# Reshaping a minibinder against DNA gyrase subunit A

The starting design is a 74-residue minibinder with four helices and a short strand. Its target is DNA gyrase subunit A from an unclassified Armatimonadota bacterium, possibly just one domain of it.

Target sequence: MAEAALIVTKNGYGKIVGTDDYPTRGRGGKGVRTFKVLDGDDAVAAAAHVQTGMGQRVLIVTAGGMALMTEVDNIATRSRTAGGVKLMEVDEGDEVAALVV

Starting design: QRMSRREAQRELARRMPPGMRRAYLREIGIDERHRSGEISRREAARLKARVAAESPSEVQFRLPPYLRAVFLAQ

The binder's strand lies alongside a target strand, with backbone hydrogen bonds from binder Val59, Phe61 and Leu63 to target Met69, Ala67 and Gly65. Its second helix meets target Arg57 and Met69, and its fourth covers a nonpolar patch around target Val61. All structures and binding effects here are computed, not measured, and may be mistaken.

## Ala52→Leu

Ala52, in the binder's third helix, only grazes target Arg57 and Glu71. What does a longer side chain do here? It is predicted to strengthen binding, and this mutant becomes the best design so far. Leucine rests against both residues and target Gly55, probably filling space that alanine leaves empty.

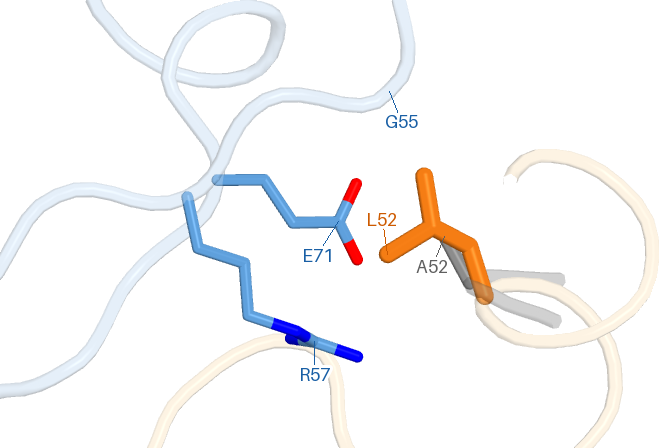
Ala52→Leu beside target Gly55, Arg57 and Glu71, with the old side chain gray, the new one orange and target residues blue. Each close-up shows one of several predicted models, with close polar atoms joined by dashes; the text follows the consensus of the predictions, so the two can differ.

## Met20→Phe

Met20, in the binder's second helix, lies against target Arg57 and Met69. Can a ring take its place? The substitution is predicted to be harmless, but with no clear gain, methionine stays. Phenylalanine keeps the same partners, suggesting that either nonpolar shape fits.

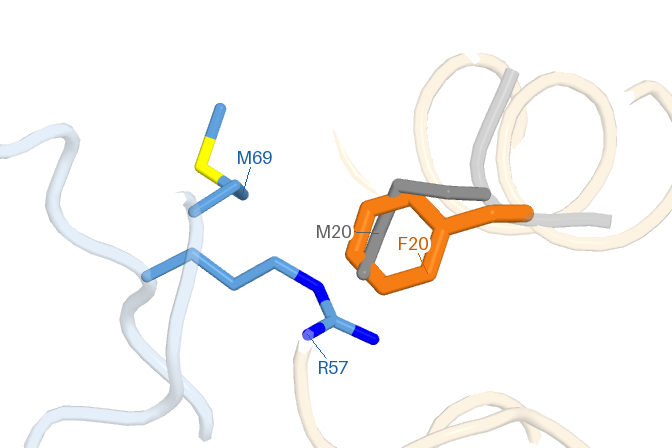
Met20→Phe with target Arg57 and Met69.

## Leu63→Arg

Binder Leu63, just past the strand, touches target Val61 and Ala67. How does a positive charge fare there? The predicted effect is strongly negative. The mutant cannot be placed reliably on the target, perhaps because a charge is costly to bury against these nonpolar residues.

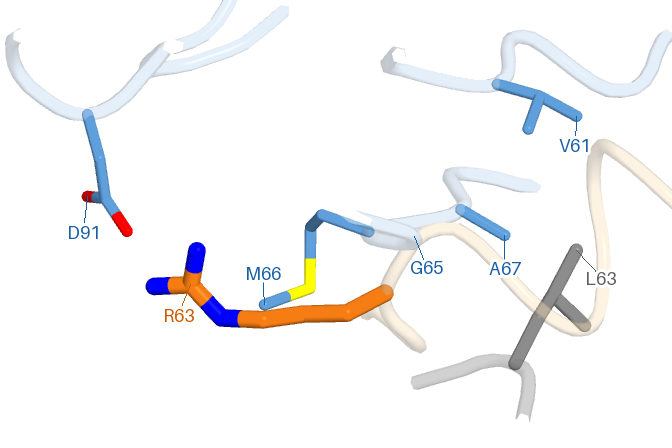
Leu63→Arg laid onto the earlier design's pose, with target Val61, Gly65, Ala67 and Asp91.

## Phe61→Tyr

Phe61, on the binder's strand, nestles against target Leu59 and Ala67. Does one added hydroxyl matter? It is predicted to weaken binding greatly. The backbone bond to target Ala67 survives, but the ring's contacts vanish, so the site seems poorly suited to a polar tip.

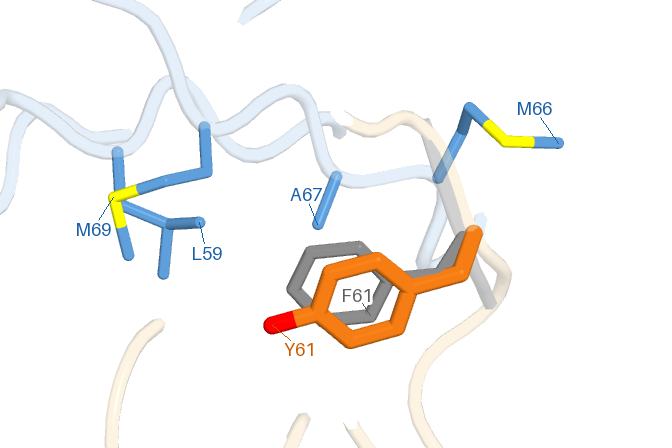
Phe61→Tyr with target Leu59, Ala67 and Met69.

## Leu52→Tyr

Binder Leu52 sits against target Gly55, Arg57 and Glu71. What if it grows again? This mutant underperforms badly in silico. Tyrosine hydrogen-bonds to the backbone of target Gly55 but leaves Glu71, while binder Glu27 loses its salt bridge to target Arg57 and binder Ala45 parts from target Met54. The ring probably crowds its surroundings.

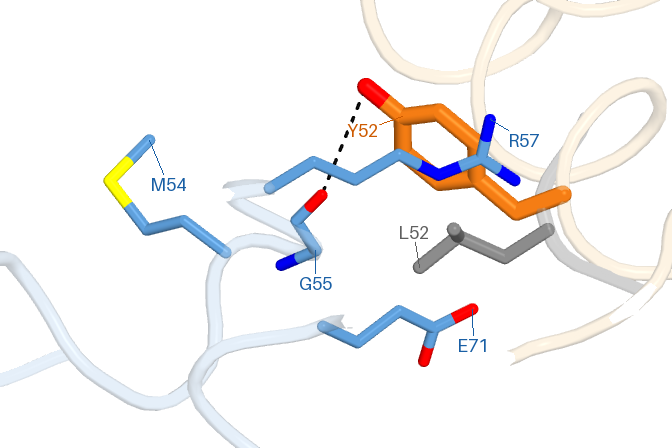
Leu52→Tyr with target Met54, Gly55, Arg57 and Glu71.

## Glu27→Leu

Glu27, in the binder's second helix, lies along target Arg57 and forms a salt bridge with it. Can a nonpolar residue of similar size stand in? The substitution is predicted to be very harmful. Leucine still touches the arginine, though binder Met20 no longer does, and the missing charge pair is the likely cost.

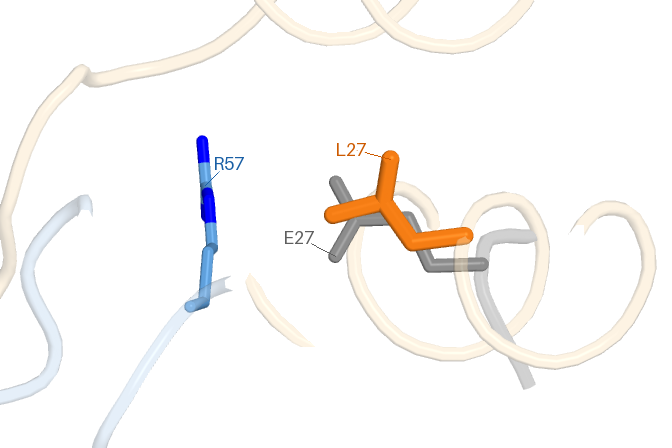
Glu27→Leu with target Arg57.

## Leu12→Phe

Leu12, in the binder's first helix, contacts target Leu59. What comes of more bulk? Predicted binding weakens sharply. The ring adds target Met69 and binder Phe71 meets target Leu59, but binder Met20 loses target Met69 and binder Phe61 loses target Leu59. The larger residue appears to displace useful neighbours.

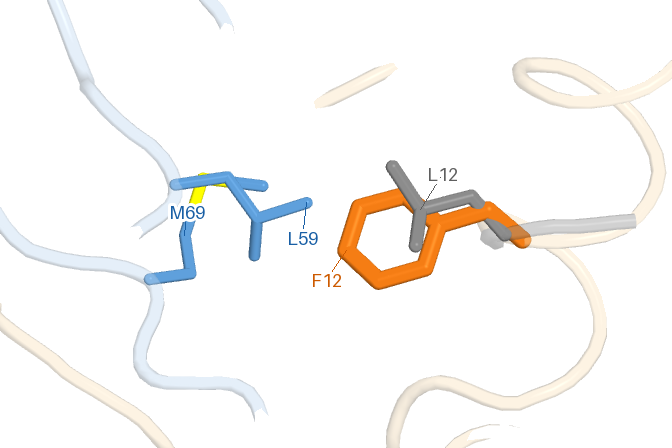
Leu12→Phe with target Leu59 and Met69.

## Arg62→Met

Arg62, on the binder's strand, just brushes target Gly65 and Met66. Could methionine serve instead? The predicted effect is strongly negative, and no dependable bound arrangement emerges. Arginine's faint contacts do not explain so large a loss.

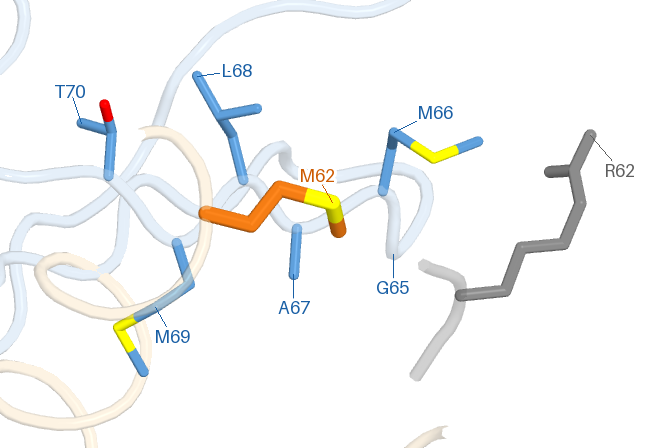
Arg62→Met laid onto the earlier design's pose, with the target strand from Gly65 to Thr70.

## Leu72→Ile

Leu72, in the binder's fourth helix, touches target Val61, Ala63 and Ala97. Does moving its branch point make a difference? The substitution is predicted to be helpful and joins Leu52 in the best design so far. Isoleucine keeps target Val61 and Ala97 but gives up Ala63. It may simply fit better, though the contacts do not show why.

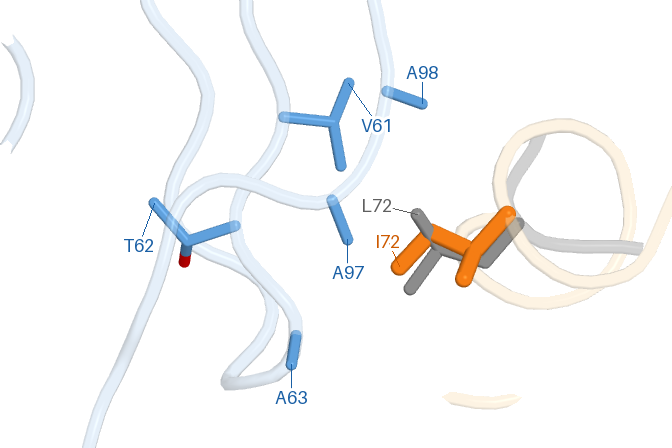
Leu72→Ile with target Val61, Ala63 and Ala97.

## Leu52→Asp

Binder Leu52 now rests on target Gly55 and Glu71, near Arg57. How would a negative charge do? It is predicted to weaken binding severely. Aspartate forms a salt bridge with target Arg57, but leucine's contacts disappear and binder Glu27 fits less closely against that arginine. A charge pair apparently cannot replace the nonpolar filling, and target Glu71 may repel the acid.

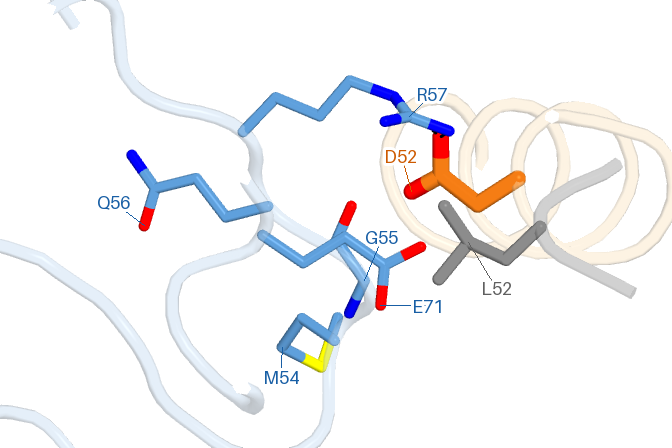
Leu52→Asp with target Gly55, Arg57 and Glu71.

## Glu27→Tyr

Binder Glu27 pairs with target Arg57. Since aromatic rings can stack against arginine, could tyrosine do the job? The mutant underperforms by a wide margin in silico. Tyrosine only skims target Gly55, Gln56 and Arg57, and binder Arg41 and Ala45 leave target Met54. Binder Ser57 gains contacts with target Glu71 and Asn74, which seemingly cannot offset these losses and the missing salt bridge.

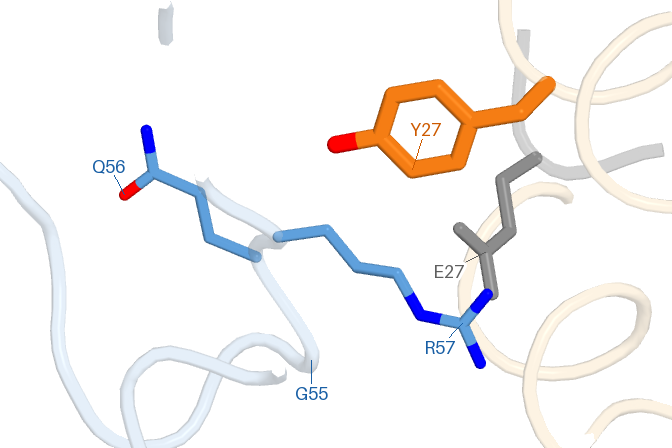
Glu27→Tyr with target Gly55, Gln56 and Arg57.

## Lys48→Ala

Lys48, in the binder's third helix, leans on target Gly55. What happens when it is trimmed? The substitution is predicted to be harmful. Alanine hardly reaches target Met54 and Gly55, suggesting that lysine's length helps cover this loop.

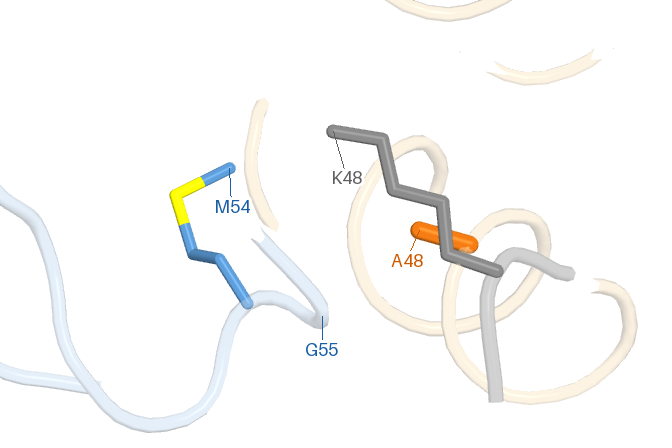
Lys48→Ala with target Met54 and Gly55.

## Tyr24→Trp

Tyr24, in the binder's second helix, lies against target Met69. How does a broader ring compare? The predicted effect is negative. Tryptophan keeps that contact and adds target Arg57, so the contacts alone do not account for the decline.

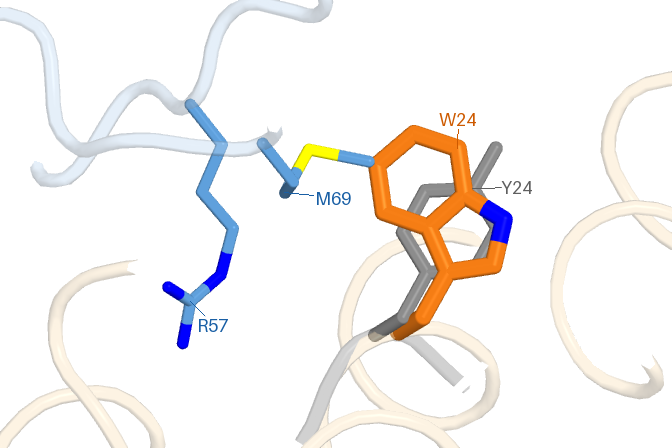
Tyr24→Trp with target Arg57 and Met69.

## Glu27→Ala

Binder Glu27 still holds its salt bridge to target Arg57. Would a small residue do? Alanine is predicted to weaken binding greatly, and it makes no lasting contact with the target. Leucine, tyrosine and alanine differ widely in size, so their shared lack of negative charge is the likeliest cause.

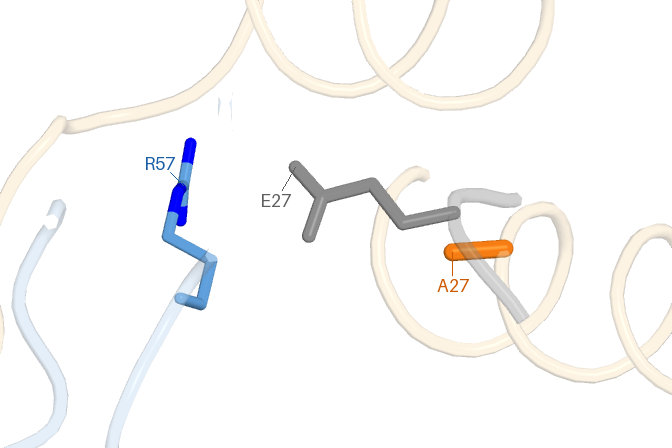
Glu27→Ala with target Arg57.

## Arg68→Val

Arg68, in the binder's fourth helix, lies over target Gly64 and Gly65 and hydrogen-bonds to the Gly64 backbone. What does a short, nonpolar replacement bring? This mutant outperforms the best design so far in silico and takes its place. Valine settles against target Val61 and Ala63. Binder Ile72 leaves target Val61, while binder Phe71 gains target Leu59. Snug nonpolar contact seems to outweigh the lost hydrogen bond.

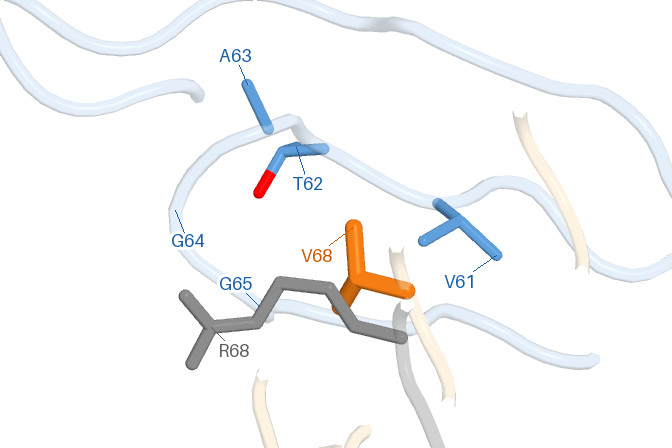
Arg68→Val with target Val61, Ala63, Gly64 and Gly65.

## Arg62→Gln

Binder Arg62 now touches target Met66 and hydrogen-bonds to the backbone of target Gly64. Does it need its charge? Glutamine is predicted to be harmless, though no better, so arginine stays. The amide bonds to the backbone of target Gly64 and Gly65. Set beside the methionine mutant, made on an earlier design, this hints that polarity matters more than charge.

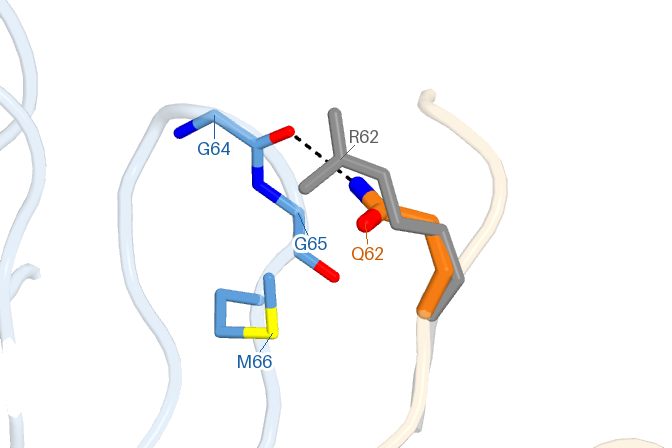
Arg62→Gln with target Gly64, Gly65 and Met66.

## Val59→Arg

Val59, on the binder's strand, shares a backbone hydrogen bond with target Met69. What if it becomes long and charged? The predicted effect is neutral, and valine is kept. The bond persists, and elsewhere binder Arg41 gains a salt bridge to target Glu3. This position probably tolerates the change because it engages the target through its backbone.

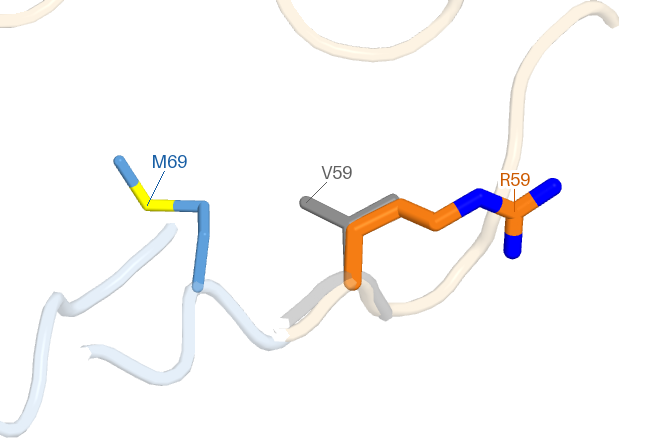
Val59→Arg with target Met69.

## What this target favors

The best design overall carries Ala52→Leu, Leu72→Ile and Arg68→Val. It far outperforms the starting design in silico, and its interface is modelled with confidence.

Final design: QRMSRREAQRELARRMPPGMRRAYLREIGIDERHRSGEISRREAARLKARVLAESPSEVQFRLPPYLVAVFIAQ

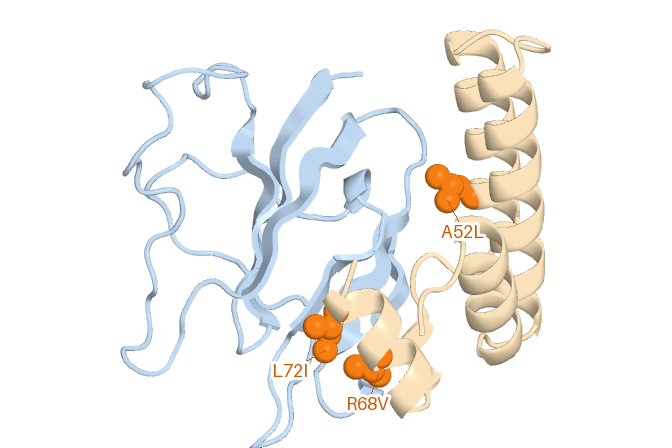
The final complex, with the target pale blue, the binder pale orange and side chains that differ from the start as orange spheres.

The predictions favor a binder that pairs its strand with the target's and surrounds that seam with well-fitted nonpolar side chains. Binder Phe61 and Leu63 cover target Leu59, Val61 and Ala67, while binder Val68 and Ile72 extend the cover to target Ala63 and Ala97. Around target Arg57, the preferred arrangement is glutamate at binder position 27, leucine at 52 and the long lysine at 48. Binder position 62 appears to need a polar side chain, whereas 20 accepts methionine or phenylalanine and 59 accepts valine or arginine.

The predictions argue against removing the acid at binder position 27, adding polarity at 61 or charge at 52 or 63, and placing larger rings at 12, 24 or 52. A new contact or salt bridge is no assurance of stronger predicted binding, especially when it disturbs those already in place.